Designing a nanobody against succinate dehydrogenase flavoprotein subunit

The target is succinate dehydrogenase flavoprotein subunit from Rhodobacterales, possibly one domain of it: MTLISRHKIPALALVAGLVLAACSPQAQDRIARDAARSTVNRVVTDRFPGVPVEPAINCIIDNASATQIYALAGDSVTGPTESTVEIVRDIVSKRETLTCLAAEGLPALIR

The starting nanobody, numbered sequentially along its chain: DVQLQASGGGSVQAGGSLRLSCVASQNVDYFLAVGWYRQVPGSQRERVALIFLDDIDYAGSVEGRFTISRDNAKNSIYLQMNNLKPEDSAVYYCRAVNLGDYWGQGTQVTVSS

A model of the two together, with the target as the first chain:
């Protein structure tokens, strides 16, 4: 028991360390961003017809705060609500997001 | 959702002035574009003035006479119209654009000779 436990402690710590490293802040951020993209796609498609979807998603995700990303990621499981739309509207209201949207060709819609 | 309420239209003599106001349900700095359009019955709606990010553009027929501005504290967009001409008579609509495209209900401007 003790000998087996001592020989396996480095392996268990290594496995636990690898699991924790796989859930690193960078990996968690990527997982959250991918889930948030799904939510934003549904919001843009459902609430903003005629908008170029992929550029809009990119601009929104690239300019969302960490808190906003995690909220949007949670909504990918439960489905978008009115509070989800408000989060997207808040992100779009940021100057950086507006500049991104302007560069991605949304001005052609303003003619 | 976003709501726009236009006001300030009326009847004036040629050479007179009017100030149109458009109150938005949210901060007007948070739109990609805000502007004023006008329409005479039987014609297409035409762009009068636009703020696109920080750039302002005017129709040639109103340049030098009209001034668009915004006031974030009042959630408002303005069109100051000076030296009005009978040709300026129309329904004026405010517009705000981000992902959505929003229009005010219009306000009538009538300029008599």
């Amino acid at each position: 028991m003790t000998l087996i436990s001592r020989h396996k402690i480095p392996a268990l710590a290594l496995v636990a360390g690898l699991v924790l490293a796989a859930c690193s802040p960078q990996a968690q951020d990527r997982i959250a961003r991918d889930a948030a993209r799904s939510t934003v796609n549904r919001v843009v498609t459902d609430r903003f017809p005629g908008v170029p979807v992929e550029p809009a998603i990119n601009c929104i995700i690239d300019n969302a705060s960490a808190t906003q990303i995690y909220a949007l990621a949670g909504d990918s499981v439960t489905g978008p609500t009115e509070s989800t739309v408000e989060i997207v509207r808040d992100i779009v209201s940021k100057r950086e997001t507006l500049t991104c949207l302007a560069a991605e060709g949304l001005p052609a819609l303003i003619r | 959702d976003v709501q726009l309420q236009a006001s300030g239209g009326g009847s004036v003599q040629a050479g007179g002035s009017l100030r149109l106001s458009c109150v938005a349900s949210q901060n007007v700095d948070y739109f990609l574009a805000v502007g004023w359009y006008r329409q005479v019955p039987g014609s297409q709606r035409e762009r009068v003035a636009l703020i696109f990010l920080d750039d302002i553009d005017y129709a040639g027929s109103v340049e030098g006479r009209f001034t668009i501005s915004r006031d974030n504290a009042k959630n408002s967009i303005y069109l100051q119209m000076n030296n009005l001409k009978p040709e300026d008579s129309a329904v004026y609509y405010c517009r705000a654009v981000n992902l959505g495209d929003y229009w005010g209900q219009g306000t009538q401007v009538t300029v008599s000779s």

All structures and binding effects here come from computation, not experiment.

1. Binder D54 forms a salt bridge with target R95, and binder G100 grazes target F48. Is the D54→E, G100→Y mutant a poorer binder than the starting design, our first incumbent? Yes, it is predicted to be poorer. It finds no reliable pose, so neither the longer acid nor the added ring can be singled out.

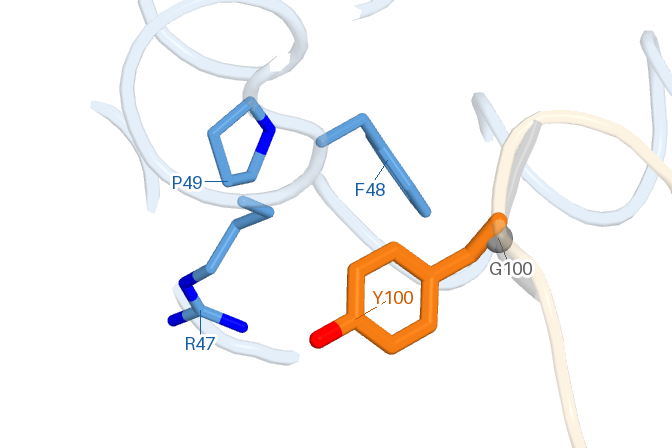
G100→Y laid onto the starting pose, with the old residue gray, the new one orange, and target R47, F48 and P49 blue. These views use one predicted model apiece and draw its polar contacts as dashes; some don't hold up in repeat predictions, and the text doesn't count them.

2. Binder D29 brushes target R95 and L98, and binder Y102 brushes target F48. Do D29→E and Y102→V weaken binding? No, predicted binding is about the same, and the incumbent stays. Neither new residue keeps a steady contact, suggesting that both old side chains are peripheral. Binder D1 also comes near the like-charged target E86.

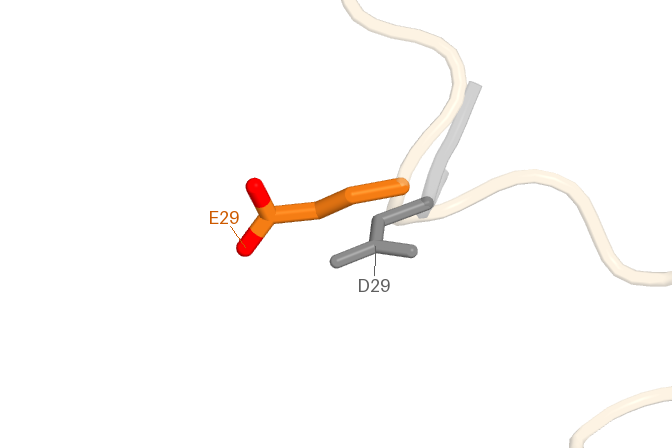
D29→E, with no target residue close enough to draw.

3. Binder L32 rests against target L98, A102 and I110, and binder L50 also meets I110. Good or bad for binding: L32→S with L50→V? Bad, by prediction, and the binding pose becomes uncertain. Both substitutions remove nonpolar surface, probably leaving this hydrophobic patch less well covered.

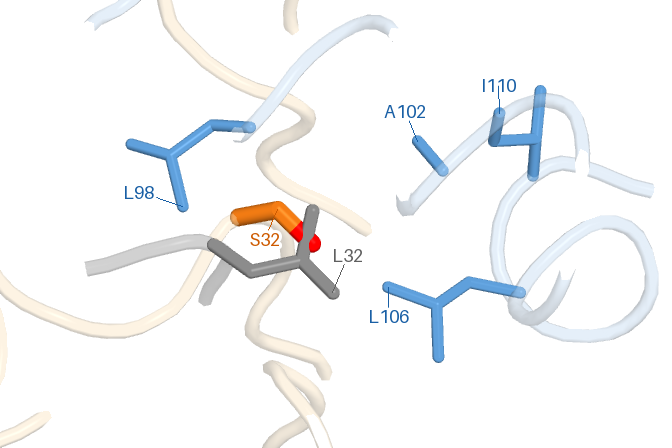
L32→S beside target L98, A102, L106 and I110.

4. Binder L32 covers that same patch, while binder L53 leans on target L98. Could you say whether L32→G with L53→F is favourable? No, it is computed to be unfavourable, with no trustworthy pose. Glycine removes a packing side chain entirely, though the new ring at 53 may share the blame.

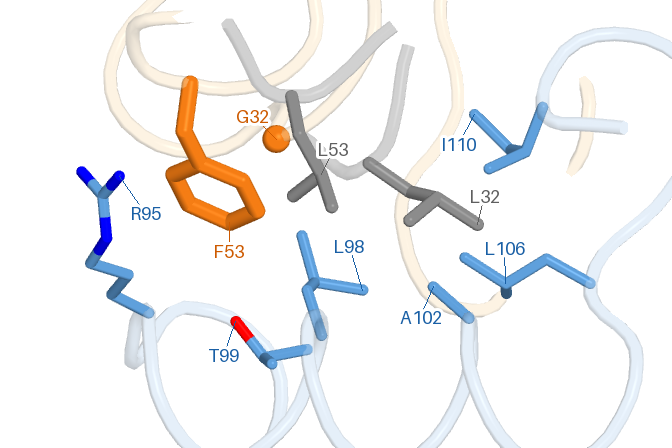
L53→F and L32→G near target R95, L98, A102 and I110.

5. Binder D54 pairs with target R95, and binder L99 sits among target F48, V92 and L101. Do D54→L and L99→Y compromise recognition? Yes, modelled recognition suffers, and no clear pose emerges. Leucine cannot form the salt bridge, and tyrosine brings bulk and a hydroxyl to a nonpolar site, so either could be responsible.

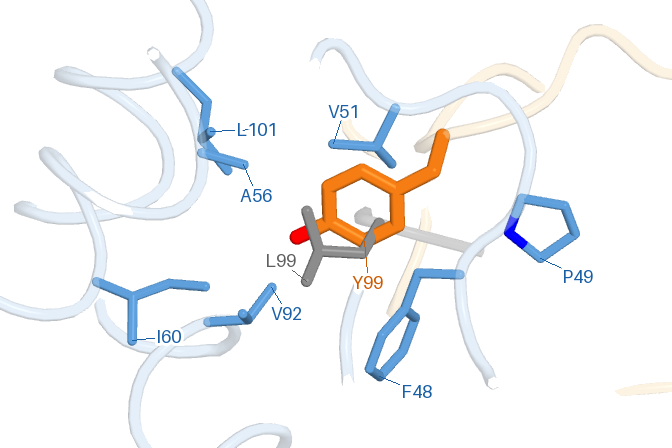
L99→Y among target F48, V51, V92 and L101.

6. Binder Y30 lies against target S93, and binder L99 occupies the hydrophobic pocket around target F48. So, Y30→N with L99→I: good idea or bad? Good idea: predicted affinity rises, and this mutant becomes the incumbent. N30 keeps the S93 contact, while I99 adds target V51 to F48, V92 and L101. Isoleucine branches closer to the backbone and may fit the pocket better, but the two substitutions cannot be credited separately.

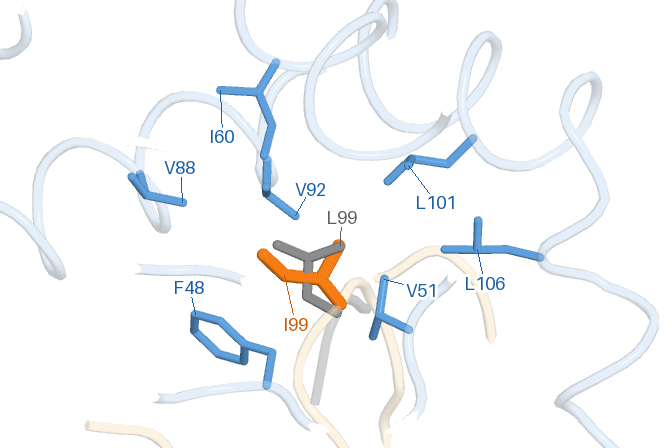
L99→I among target F48, V51, V92 and L101.

7. Binder L32 and L50 both meet target I110, with L32 also reaching L98 and A102. Is the L32→I, L50→F mutant a poorer binder than the incumbent? Yes, far poorer in the prediction, and it cannot be placed with confidence. Both positions remain hydrophobic, so the trouble probably lies in shape or size.

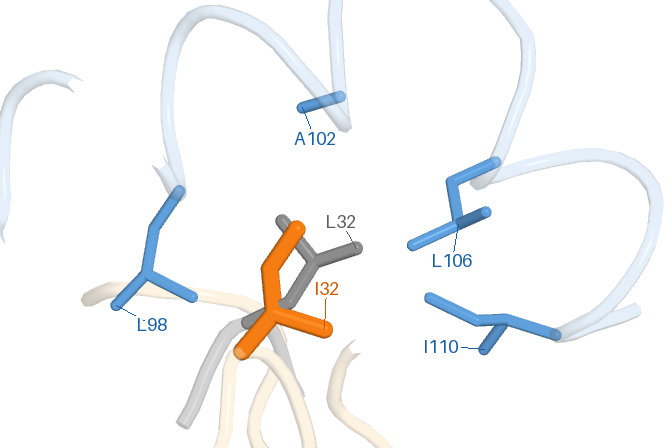
L32→I beside target L98, A102, L106 and I110.

8. In the binder's CDR3 loop, N98 presses on target V92 and G100 skims target F48. Do N98→G and G100→R weaken binding? Yes, it is expected to be much weaker, and the pose is unresolved. Losing the asparagine may loosen the loop, while arginine may be hard to accommodate beside a nonpolar surface.

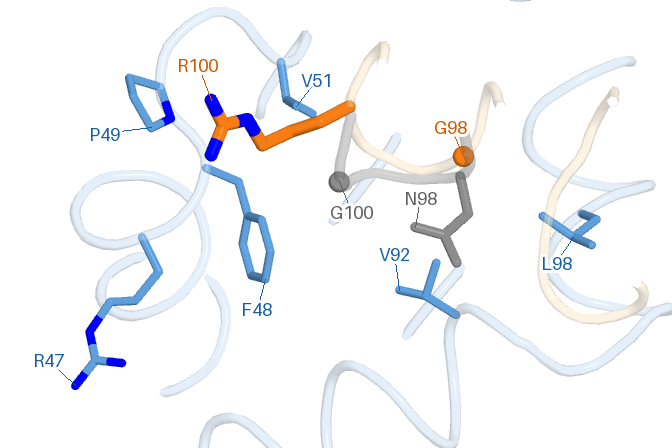
G100→R and N98→G near target R47, F48 and V92.

9. Binder D29 lightly touches target S93 and L98, while binder F52 spans target A102, P107 and I110. Good or bad for binding: D29→F with F52→I? Good, with a large predicted gain, and both pass into the incumbent. F29 makes a backbone hydrogen bond to target R95, and I52 keeps only P107. Binder L32 gains target L106 and P107, while binder A33 and L50 stop packing against I110. The smaller residue at 52 may let L32 settle differently, though F29 could matter as much.

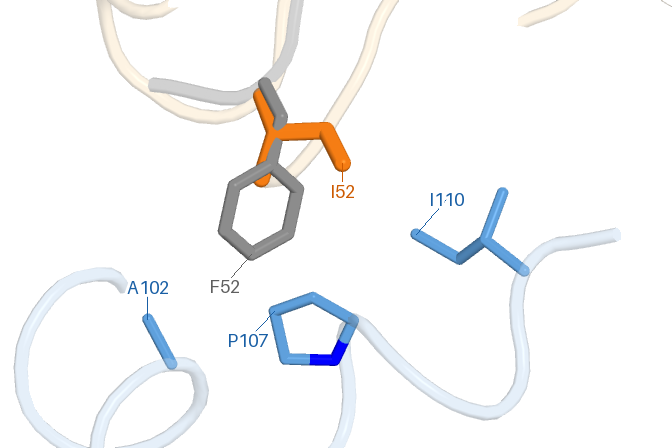
F52→I beside target A102, P107 and I110.

10. Binder N30 meets target S93, and binder I99 nestles among target F48, V51, V92 and L101. Would you call N30→Y with I99→F favourable? No, it is predicted to be strongly unfavourable, leaving no dependable pose. Either aromatic ring could crowd its site.

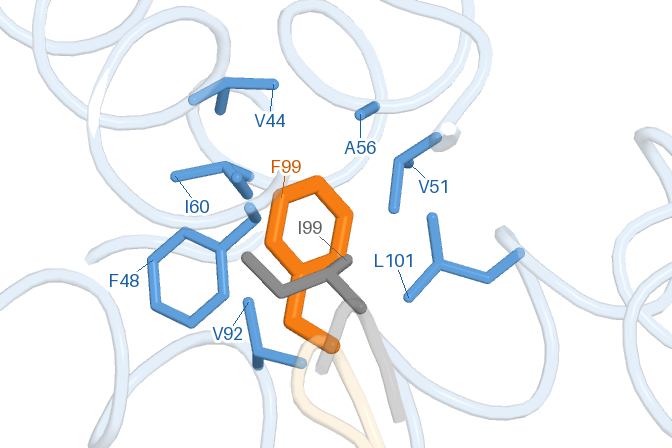
I99→F among target F48, V51, I60, V92 and L101.

11. Binder F31 only grazes target L98. Does F31→L compromise recognition? Yes, severely, according to the prediction. L31 still grazes L98, but neighbouring L32 loses target A102, L106 and P107, while binder L50 regains I110. The phenylalanine probably supports the CDR1 loop shape that presents L32, so a residue can matter while hardly touching the target.

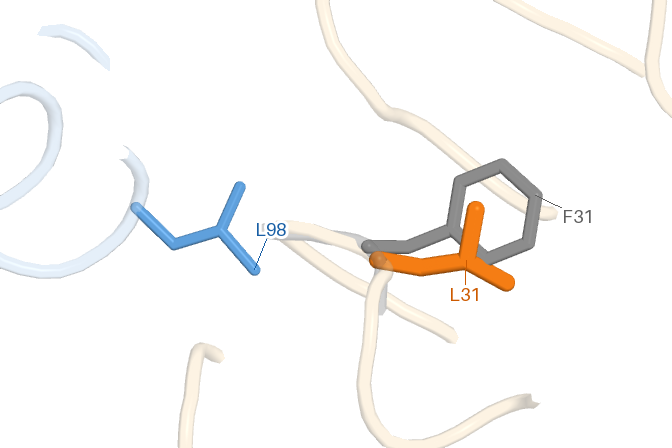
F31→L near target L98.

12. Binder L50 now just brushes target I110. How about L50→F: good idea or bad? Bad idea, as computed binding drops. F50 does pack against I110, so the contacts alone do not explain the loss.

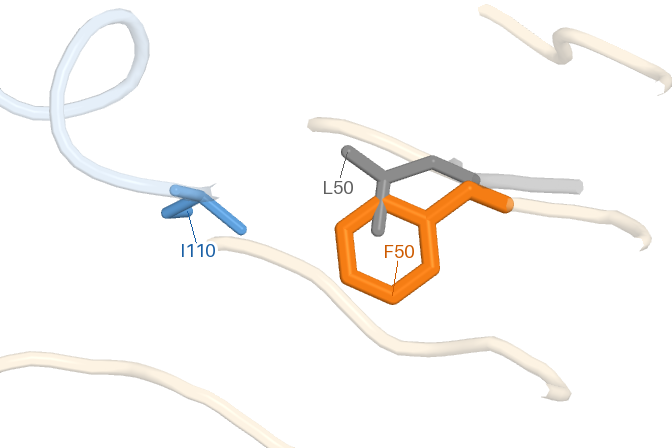
L50→F beside target I110.

13. Binder F29 has its backbone hydrogen bond to target R95, and binder I99 fills the pocket. Is the F29→D, I99→F mutant a poorer binder than the incumbent? Yes, it is modelled as poorer. D29 loses the bond and only skims target S93, R95 and L98. F99 adds target A56 and I60 to the pocket contacts, but binder L32 loses A102. The lost bond or a shift forced by the ring could each contribute.

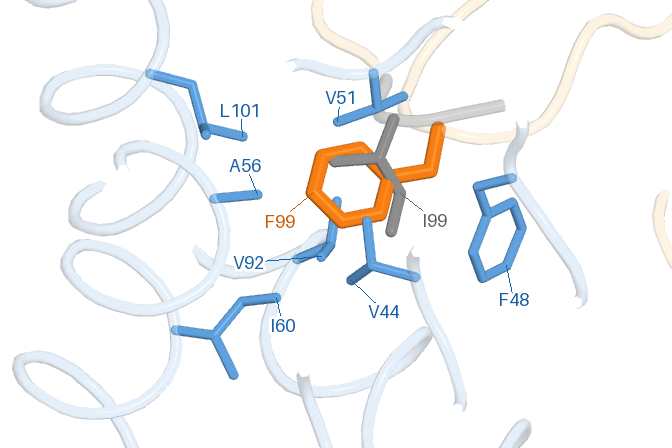
I99→F among target F48, A56, I60, V92 and L101.

14. Binder N30 rests on target S93, and binder G100 scarcely reaches target F48. Do N30→S and G100→I make a weaker binder? Yes, predicted binding weakens. S30 keeps S93 and I100 now lies against F48, but binder L32 loses target L106. A branched residue in place of glycine may strain CDR3, although the serine's effect cannot be separated out.

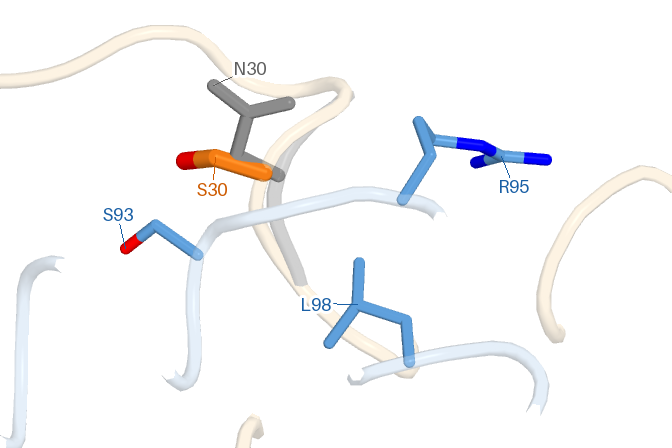
N30→S near target S93, R95 and L98.

15. Binder I99 contacts target F48, V51, V92 and L101. Good or bad for binding: I99→W? Bad, with a large predicted loss. W99 keeps F48 and V92 but trades V51 and L101 for target R89, and binder L32 loses target L106 and P107. Tryptophan seems too large to sit where isoleucine does.

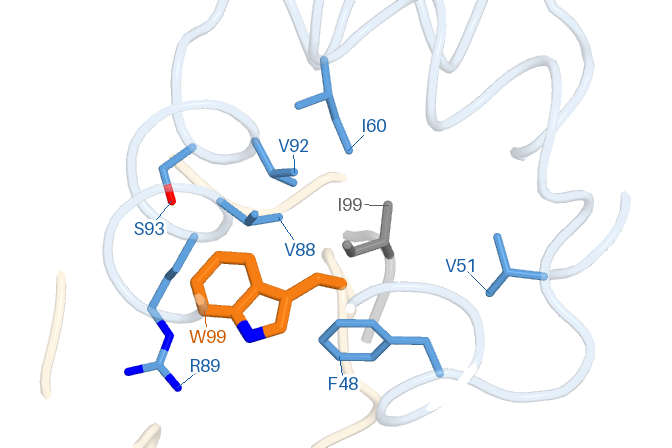
I99→W among target F48, V51, R89 and V92.

16. Binder N30 sits against target S93. May I ask whether N30→G is favourable? Yes, it is predicted to be, and this mutant becomes the incumbent. G30 makes only glancing contact with target V92, S93 and L98, and binder L32 loses I110. The contacts do not explain the gain, but glycine may allow CDR1 a more comfortable backbone conformation.

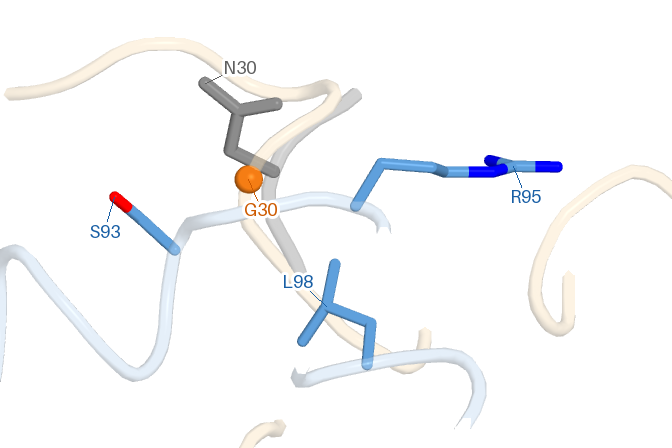
N30→G near target S93, R95 and L98.

17. Binder L53 lies across target L98 and A102. Does L53→M compromise recognition? No, modelled recognition is essentially unaffected, and the incumbent keeps its leucine. M53 holds both contacts, suggesting that a flexible nonpolar side chain of similar size serves equally well.

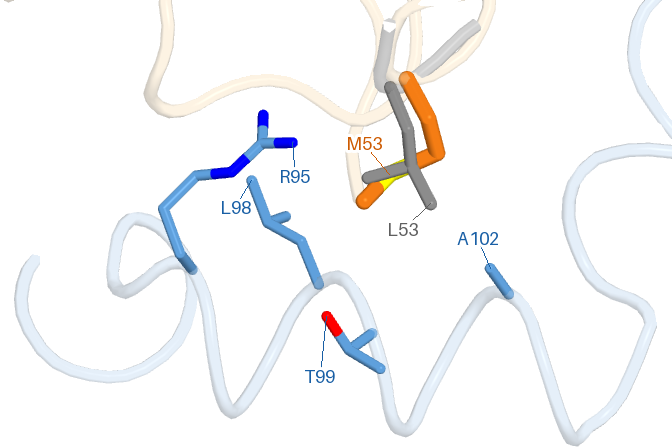
L53→M beside target R95, L98, T99 and A102.

18. Binder L50 still makes only slight contact with target I110. So, L50→Y: good idea or bad? Bad idea: expected affinity falls. Y50 rests against I110 and binder L32 gains target L98, so the contacts offer no explanation. As with phenylalanine, a ring may simply fit this position poorly.

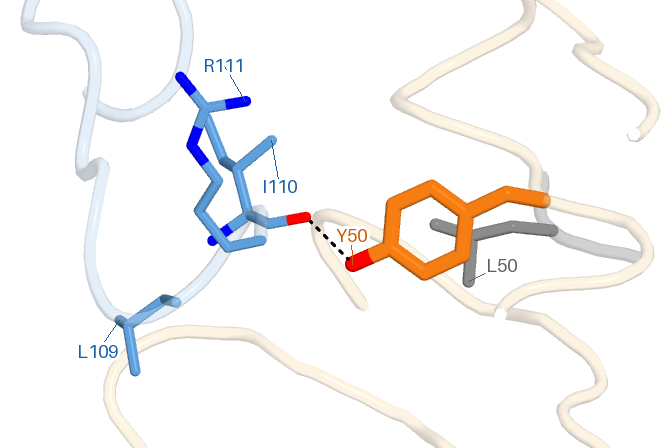
L50→Y beside target L109, I110 and R111.

19. Binder I99 remains among target F48, V51, V92 and L101. With I99→F alone, is the mutant a poorer binder than the incumbent? Yes, far poorer by prediction. F99 keeps those partners and adds target V44, A56 and I60. Binder L32 exchanges target A102 for I110, and binder Y37 gains packing against target R111. The ring probably shifts how the whole nanobody sits, at a cost that the extra contacts do not repay.

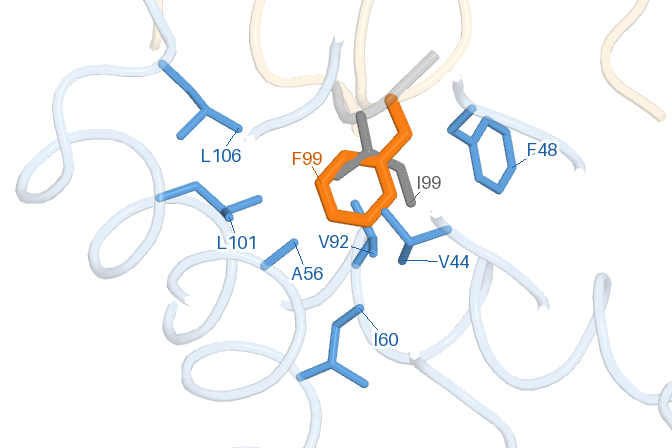
I99→F among target V44, F48, A56, I60, V92 and L101.

The best design overall is mutant 16, which carries D29→F, Y30→G, F52→I and L99→I. It has a confident modelled interface and is predicted to bind far better than the start: DVQLQASGGGSVQAGGSLRLSCVASQNVFGFLAVGWYRQVPGSQRERVALIILDDIDYAGSVEGRFTISRDNAKNSIYLQMNNLKPEDSAVYYCRAVNIGDYWGQGTQVTVSS

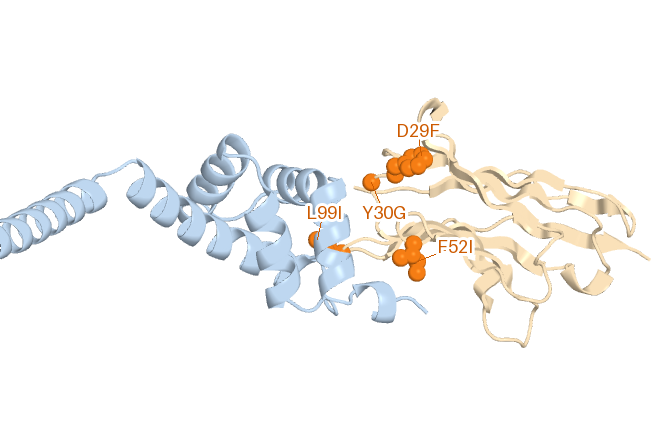
The final complex, with the target pale blue, the binder pale orange, and side chains that differ from the start as orange spheres.

The predictions favour a binder that meets this target's hydrophobic surfaces with medium-sized aliphatic side chains. Binder I99 fills the pocket of target F48, V51, V92 and L101, flanked by binder N98 on target V92 and binder V97 on target I110. Binder L32, I52 and L53 together cover target L98, A102, L106 and P107, with methionine an acceptable alternative at 53. Polar contacts complete the interface: binder D54 pairs with target R95, while binder Y37 and R47 hydrogen-bond to the backbone of target R111 and I110, respectively.

In CDR1, the predictions favour glycine at 30 and phenylalanine at 31, probably for loop shape, while the gain with F29 is seen only together with I52. They disfavour aromatic rings at 50 and 99, even where these add contacts. Every mutant that replaces binder L32, D54, N98 or G100 is also predicted to bind worse, though always alongside another substitution, so keeping those residues is the cautious choice.